Designing a nanobody against CadC

The surface of CadC that this nanobody covers is made of two helical stretches, the loops beside them and a short piece of strand, with hydrophobic and charged side chains mixed together. CadC is a cadmium-sensing regulator from Bacillaceae. All structures here are models, and every verdict on binding was computed rather than measured.

Target sequence: MIVDTNRFEFTCLHKDKVDRVRERMKDQNTMDVAKMLKAVADATRVHIVCALTIEEELCVCDMANIISCSVASTSHHLRTLKKAGITTTRKEGKTVYYTLEDNIMVELVMKMVFEQNKVSV

Starting nanobody: EVQLVESGGGLVQPGGSLRLSCAASGRTSSIKSMAWFRQAPGQEREFVAGINLRLDITLYADSVRGRFTNSRDNSKNTLYLQMNSLRAEDTAVYYCAARVGGPFLITFRPEEFDYWGQGTLVTVSS

Folding the sequences together gives this model.
């Protein structure tokens, strides 16, 4: 018997199935995966990832020229990728260089880019 | 440490075929990319064909596309280069190379490669 109409607890038709799925999902890092997907879900950030697979490292100014964006916009995109663990930096004097981390999202993005090129070519 | 040994070079007529092999041994699980380069006398080493093992993608130099096929046998850690429709300009020493270090790259520049074989000579002559 349902005692409280504001409760979202319902009688499930297949409770054993629901419980098995929930238990299996307890250790999944779906939030971390979503954060990485959000970081690459942008045309400019995909272009940045591609550029960094062609040249080992690029400074913000060179990247801005490659992707045809302002330095400020480019810097923001690069920081978004860095916060998601996709890029990292090193300093040489006053210049900051960005490189790709060894990250599964880079591999996935590049696989999709190459598959799209096969269709186009 | 990785060791690479090329084989299969030789003399062949124009329009003929040859298959090169590159056997890899040692710490082969650390290899990220493998490639074939070639060097004619008086020339710099040039990229021929390569495979990015992370992406499982094969790339070819424009001069060999459609004529050469890169493939590998994972069980034997061997990279093959099938060379068809050979031309005189394909005459060179062919080198196998492997990259284990560095960032994620899709390029095949010679300076990116850590280990090199001793080379196998391919001569295309009538």
């Amino acid at each position: 018997m349902i005692v409280d109409t504001n409760r979202f607890e319902f009688t499930c038709l297949h409770k054993d199935k629901v419980d098995r799925v929930r238990e299996r999902m307890k250790d999944q890092n779906t939030m971390d995966v979503a954060k990485m997907l959000k970081a690459v879900a942008d045309a400019t950030r995909v272009h940045i990832v591609c550029a960094l697979t062609i040249e080992e490292e690029l400074c913000v100014c060179d990247m801005a020229n490659i992707i045809s964006c302002s330095v400020a916009s480019t810097s923001h995109h690069l920081r978004t990728l860095k916060k998601a663990g996709i890029t990292t930096t090193r300093k040489e004097g006053k210049t900051v260089y960005y490189t790709l981390e060894d990250n599964i999202m880079v591999e996935l993005v590049m696989k999709m880019v190459f598959e799209q090129n096969k269709v186009s070519v | 440490e990785v060791q690479l040994v090329e084989s299969g070079g030789g003399l062949v007529q124009p329009g003929g075929s040859l298959r090169l092999s590159c056997a890899a041994s040692g710490r082969t699980s650390s290899i990220k990319s493998m490639a074939w380069f070639r060097q004619a006398p008086g020339q710099e080493r040039e990229f021929v064909a390569g495979i990015n093992l992370r992406l499982d993608i094969t790339l070819y130099a424009d001069s060999v596309r459609g004529r050469f096929t890169n493939s590998r046998d994972n069980s034997k850690n061997t990279l093959y280069l099938q060379m068809n429709s050979l031309r005189a300009e394909d005459t060179a020493v062919y080198y196998c190379a492997a990259r284990v270090g560095g960032p994620f790259l899709i390029t095949f520049r010679p300076e990116e490669f850590d280990y090199w074989g001793q080379g196998t000579l391919v001569t295309v002559s009538s």

Residues are numbered sequentially along each chain, without an antibody numbering scheme. Each round edited the best design so far, the current lead. The first lead was the starting nanobody, which could not be placed on CadC with confidence.

Round 1. Predicted affinity fell with L55F+I106F. The edits put aromatic rings in the binder's CDR2 and CDR3, respectively. Neither version had a reliable binding position, so contacts cannot explain the drop, and the starting design stayed.

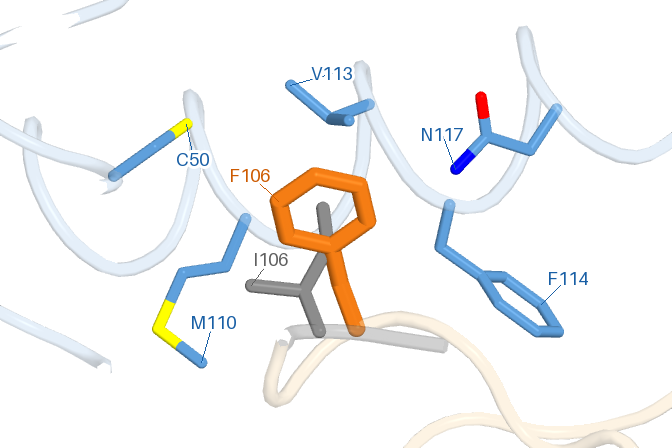
I106F near target M110, V113 and F114, with the old binder laid onto the new pose; old side chains are gray, new ones orange and target residues blue. Each close-up shows one of several predicted models, with close polar atoms joined by dashes; the text follows the consensus of the predictions, so the two can differ.

Round 2. With L59F+F104W+E112D, the binder was predicted to far outperform the current lead, and replaced it. A credible complex appeared. In CDR3, W104 lay against target L100, D102, V106 and E107 and hydrogen-bonded to the backbone of target E101. Tryptophan offers a broad ring and an NH donor, which phenylalanine lacks. In CDR2, F59 met the ring of target F114, while D112 in CDR3 made no lasting contact.

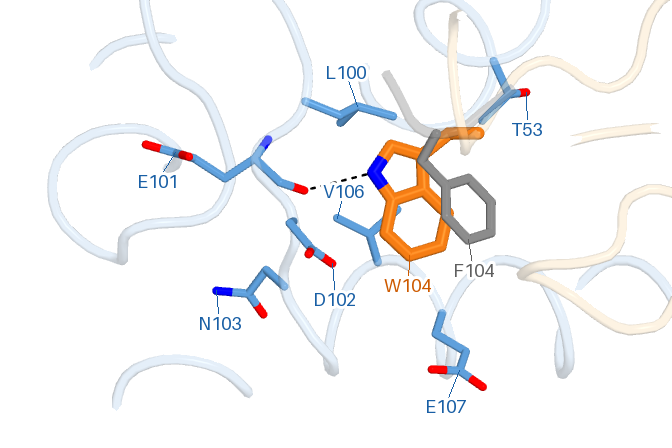
F104W among target L100, E101, D102, V106 and E107.

Round 3. Bearing F59L+W104F, the binder was modelled to bind far less strongly, and the lead stayed. Undoing both aromatic edits left no dependable complex. E112D alone was therefore not enough: the earlier gain needed F59, W104 or both.

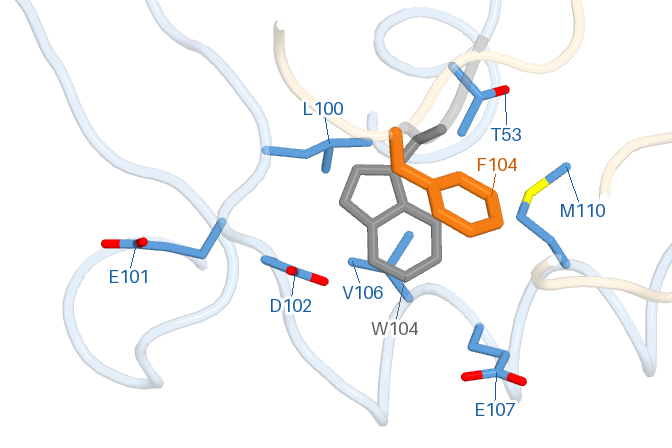
W104F beside target L100, E101, V106 and E107.

Round 4. Given L55I+F59L+L105G, the binder was expected to bind much worse, so the edits were dropped. In the lead, binder L55 touched target E107 and M110, F59 touched target F114, and L105 in CDR3 covered target I54, E55 and E56. The variant had no clear placement. Removing a ring and a whole leucine side chain plausibly cost too much contact surface.

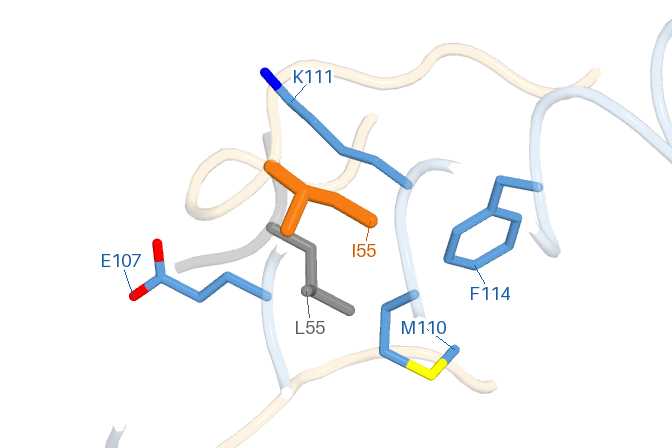
L55I near target E107, M110, K111 and F114.

Round 5. Predicted affinity improved with L55V+G101T+T107S, and this became the current lead. The smaller V55 kept the contacts with target E107 and M110. In CDR3, S107 still rested on target I54 and added a hydrogen bond to its backbone, while T101 stayed out of steady contact, like the glycine before it. Binder W104 also reached target M110. The fit may have become snugger, but no single edit can take the credit.

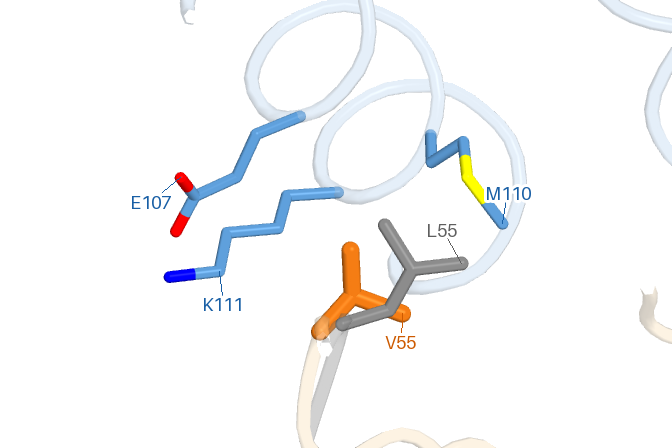
L55V beside target E107, M110 and K111.

Round 6. The W104S+L105F variant fell far short of the current lead in the prediction and was discarded. Its position on CadC became uncertain. Serine cannot span the tryptophan's site, from target L100 to M110, which seems the likelier cause, though phenylalanine may also have fitted poorly against target I54, E55 and E56.

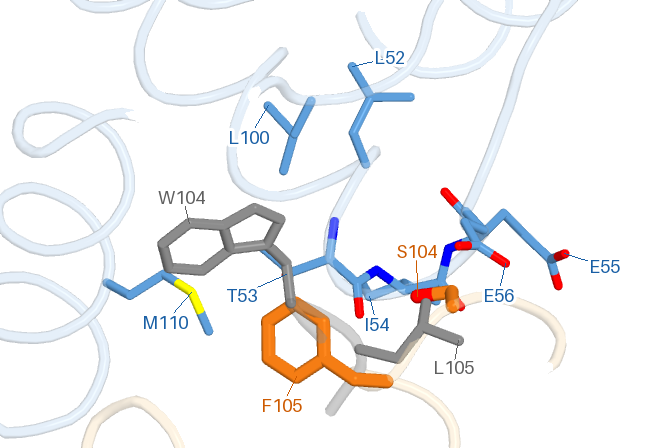
W104S+L105F, laid onto the earlier design's pose, near target I54, E55, E56, L100 and M110.

Round 7. Carrying V55L+I106L, the binder was computed to bind far more weakly, leaving the lead unchanged. Binder I106 in CDR3 had touched target T53 and F114 and formed a backbone-to-backbone hydrogen bond with T53. The variant could not be placed reliably. Since leucine at binder position 55 had supported a complex before, suspicion falls on I106L: isoleucine's branching near the backbone may help hold that pairing.

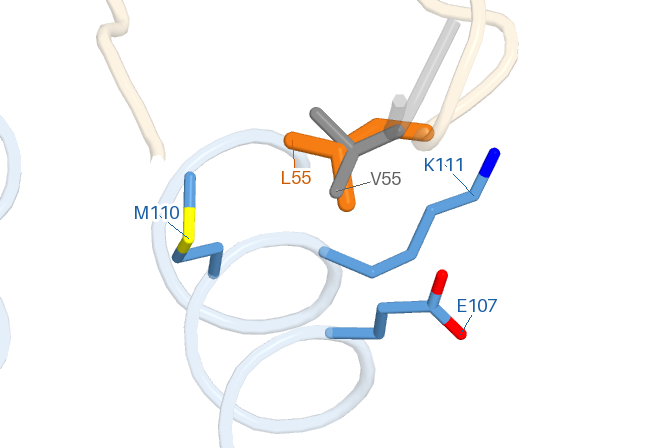
V55L near target E107, M110 and K111.

Round 8. With K32A+G102Y, the binder was expected to bind better, and it took over as lead. Binder G102 in CDR3 had only grazed target E56. The tyrosine settled against target E56 and L100 and hydrogen-bonded to the backbone of L52 and E56, although binder L105 lost touch with E56. Position 32, in CDR1, had no consistent contact before or after. The tyrosine is thus the likelier contributor, but was not tested alone.

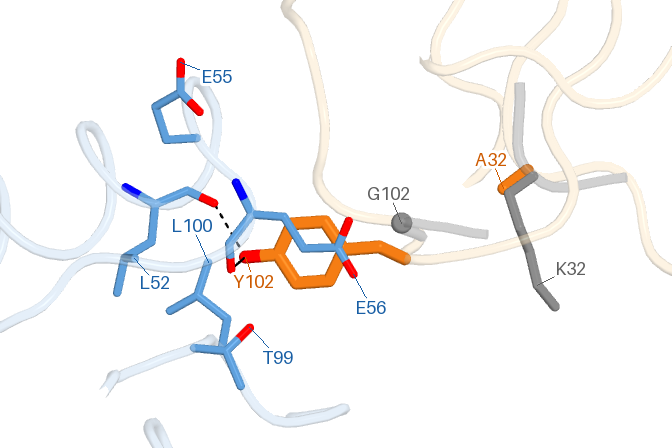
G102Y+K32A, with target L52, E56 and L100.

Round 9. Predicted affinity declined with V55L+Y102S+W104Y, and the lead held. Binder S102 hydrogen-bonded to target E56 but lost L100 and the backbone bonds. Y104 bonded to target D102 and the backbone of N103 instead of E101, and no longer reached M110. Binder L55 lacked the contact V55 had with target K111. The new polar contacts apparently did not repay the lost ones.

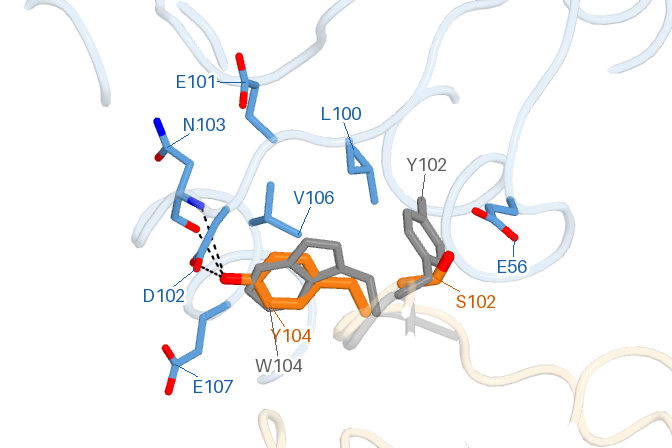
W104Y+Y102S among target E56, L100, D102 and N103.

Round 10. The I57L+Y102N+S107V variant was predicted to trail the current lead badly and was set aside. In CDR2, I57 had touched target K111 and F114; leucine shifted to F114 and E115, and binder F59 lost F114. Binder N102 bonded to target E56 but missed L100, while V107, having no hydroxyl, lost the bond to the backbone of target I54. Any of these losses could have contributed.

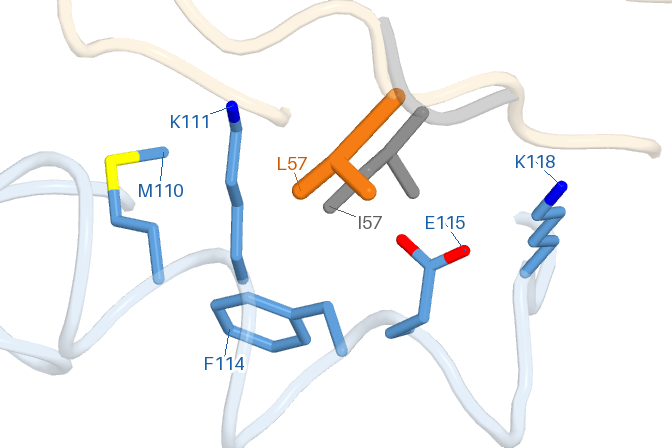
I57L beside target K111, F114 and E115.

Round 11. With Y102L+L105A+S107Y in place, modelled binding was far weaker, and the lead stayed. No trustworthy complex remained. All three binder positions had faced target residues between L52 and E56. Leucine cannot make the tyrosine's side-chain hydrogen bonds, alanine offers little cover for target I54, and tyrosine may be too bulky for the serine's place.

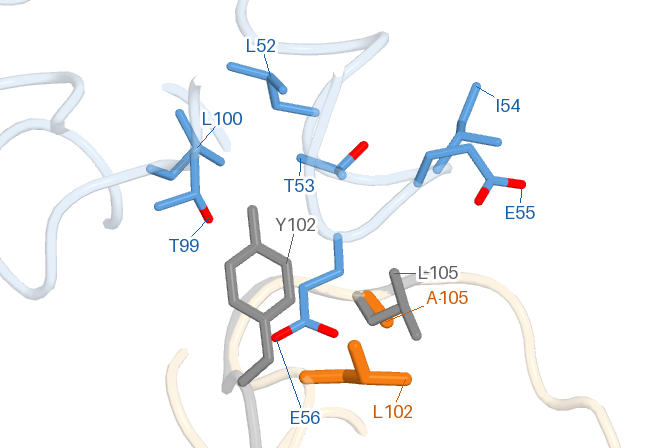
Y102L+L105A near target L52, I54, E55, E56 and L100.

Round 12. Given R54K+V55Y+W104L, the binder was expected to bind much worse, and the edits were not kept. Binder R54 in CDR2 had formed a salt bridge with target D102, but the variant had no convincing placement. Lysine preserves the charge, so the bulk added at binder position 55 and the ring lost at 104 look like the larger disturbances.

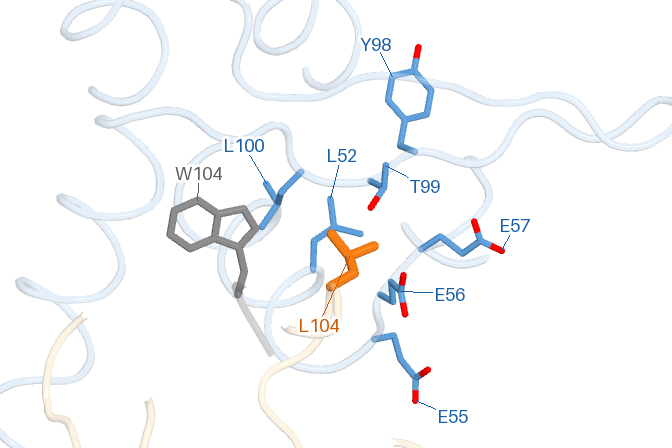
W104L, laid onto the earlier design's pose, near target L52, E56 and L100.

Round 13. Predicted affinity dropped sharply with V55N+L105K+I106H, so the lead remained. The binder again lacked a well-defined position. Three hydrophobic side chains had become polar or charged, probably a poor match for target M110, I54 and F114. Placing lysine near the acidic target E55 did not rescue the combination.

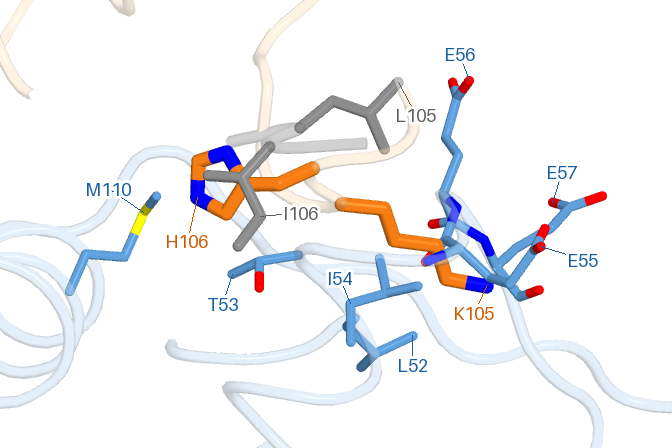
I106H+L105K, laid onto the earlier design's pose, near target T53, I54, E55 and M110.

Round 14. The R54K+V55Y+Y102F variant was computed to rank far below the current lead, which stayed. Binder K54 kept the salt bridge to target D102. Y55 traded target K111 for F114, and binder W104 lost M110. F102 touched only target E56, without the backbone bonds or L100. A complex survived here, which points to W104L as the reason it vanished in round 12.

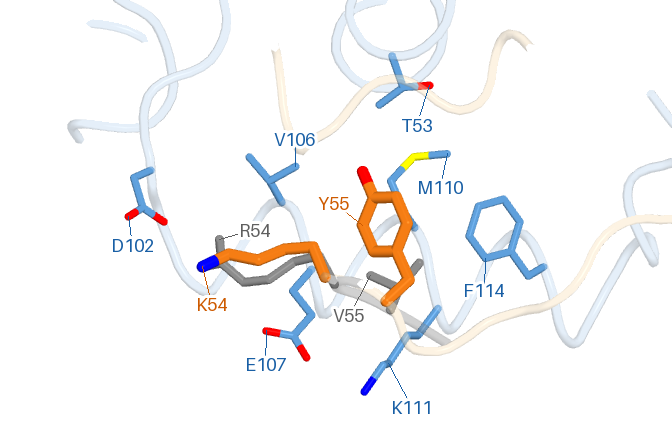
V55Y+R54K beside target D102, E107, M110 and F114.

Round 15. Bearing V55L+Y102A+W104Y, the binder was modelled to bind less strongly and was not carried forward. Binder A102 touched target E56 without hydrogen bonding, Y104 again bonded to target D102 and N103 but missed M110, and S107 stopped resting on target I54. This differed from round 9 only by alanine in place of serine and fared similarly, suggesting that the serine's bond to E56 was worth little.

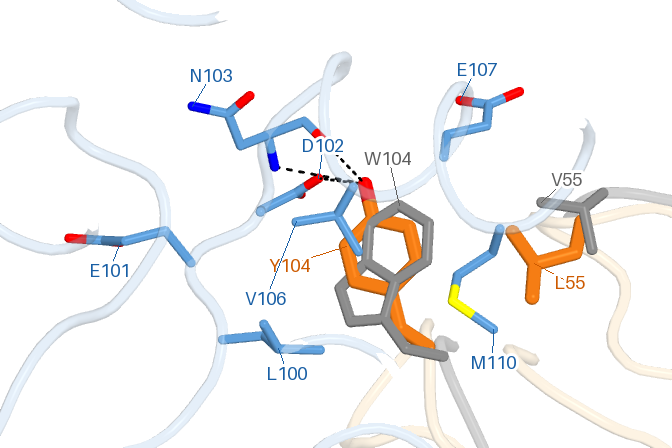
W104Y+V55L near target D102, N103, E107 and M110.

Round 16. With Y102F+L105V, the binder was expected to bind far worse, and the lead held. As in round 14, binder F102 lost target L100 and both backbone bonds, suggesting that the tyrosine's hydroxyl anchors its ring. The shorter V105 touched target E56 instead of I54 and E55, so it may share the blame.

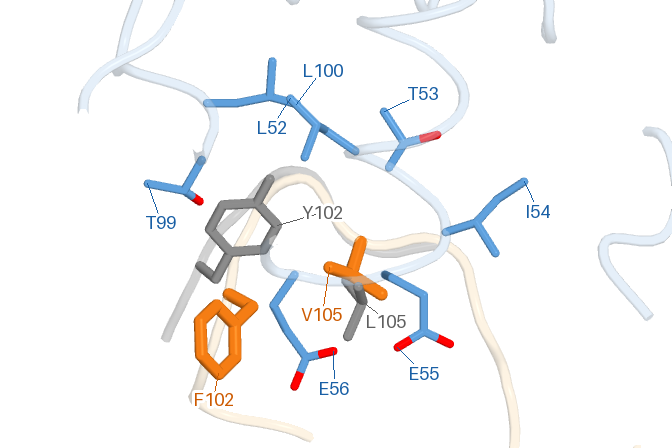
Y102F+L105V among target L52, I54, E55, E56 and L100.

The best design overall came from round 8 and carried K32A+L55V+L59F+G101T+G102Y+F104W+T107S+E112D. It was predicted to bind far better than the start, with a moderately confident interface.

Final nanobody: EVQLVESGGGLVQPGGSLRLSCAASGRTSSIASMAWFRQAPGQEREFVAGINLRVDITFYADSVRGRFTNSRDNSKNTLYLQMNSLRAEDTAVYYCAARVTYPWLISFRPEDFDYWGQGTLVTVSS

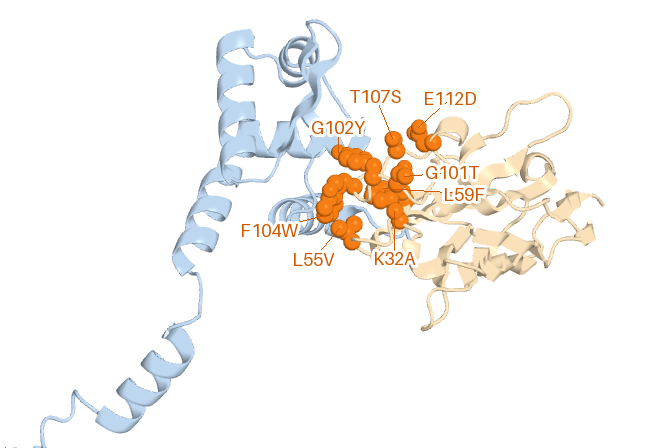
The final complex, with CadC pale blue, the binder pale orange and side chains that differ from the start as orange spheres.

What does CadC want from a binder? The predictions favor two aromatic side chains in CDR3 that can also donate hydrogen bonds: W104, lying between target L100 and M110 and bonding to the backbone of E101, and Y102, bonding to the backbone of target L52 and E56. Beside them, binder L105 and I106 supply hydrophobic contact with target I54, T53 and F114, and the small, polar S107 bonds to the backbone of I54.

In CDR2, the models favor hydrophobic V55, I57 and F59 along the target helix from E107 to F114. Binder R54, R99 and R109 form salt bridges with target D102, E56 and E55, respectively, though the last two arginines were never varied.

The predictions argue against shrinking binder position 104, removing the hydroxyl-bearing ring at 102, or making the hydrophobic positions polar. Even conservative swaps at 105 and 106 appeared in much poorer designs. Because edits always came in groups, each single-position preference remains an inference.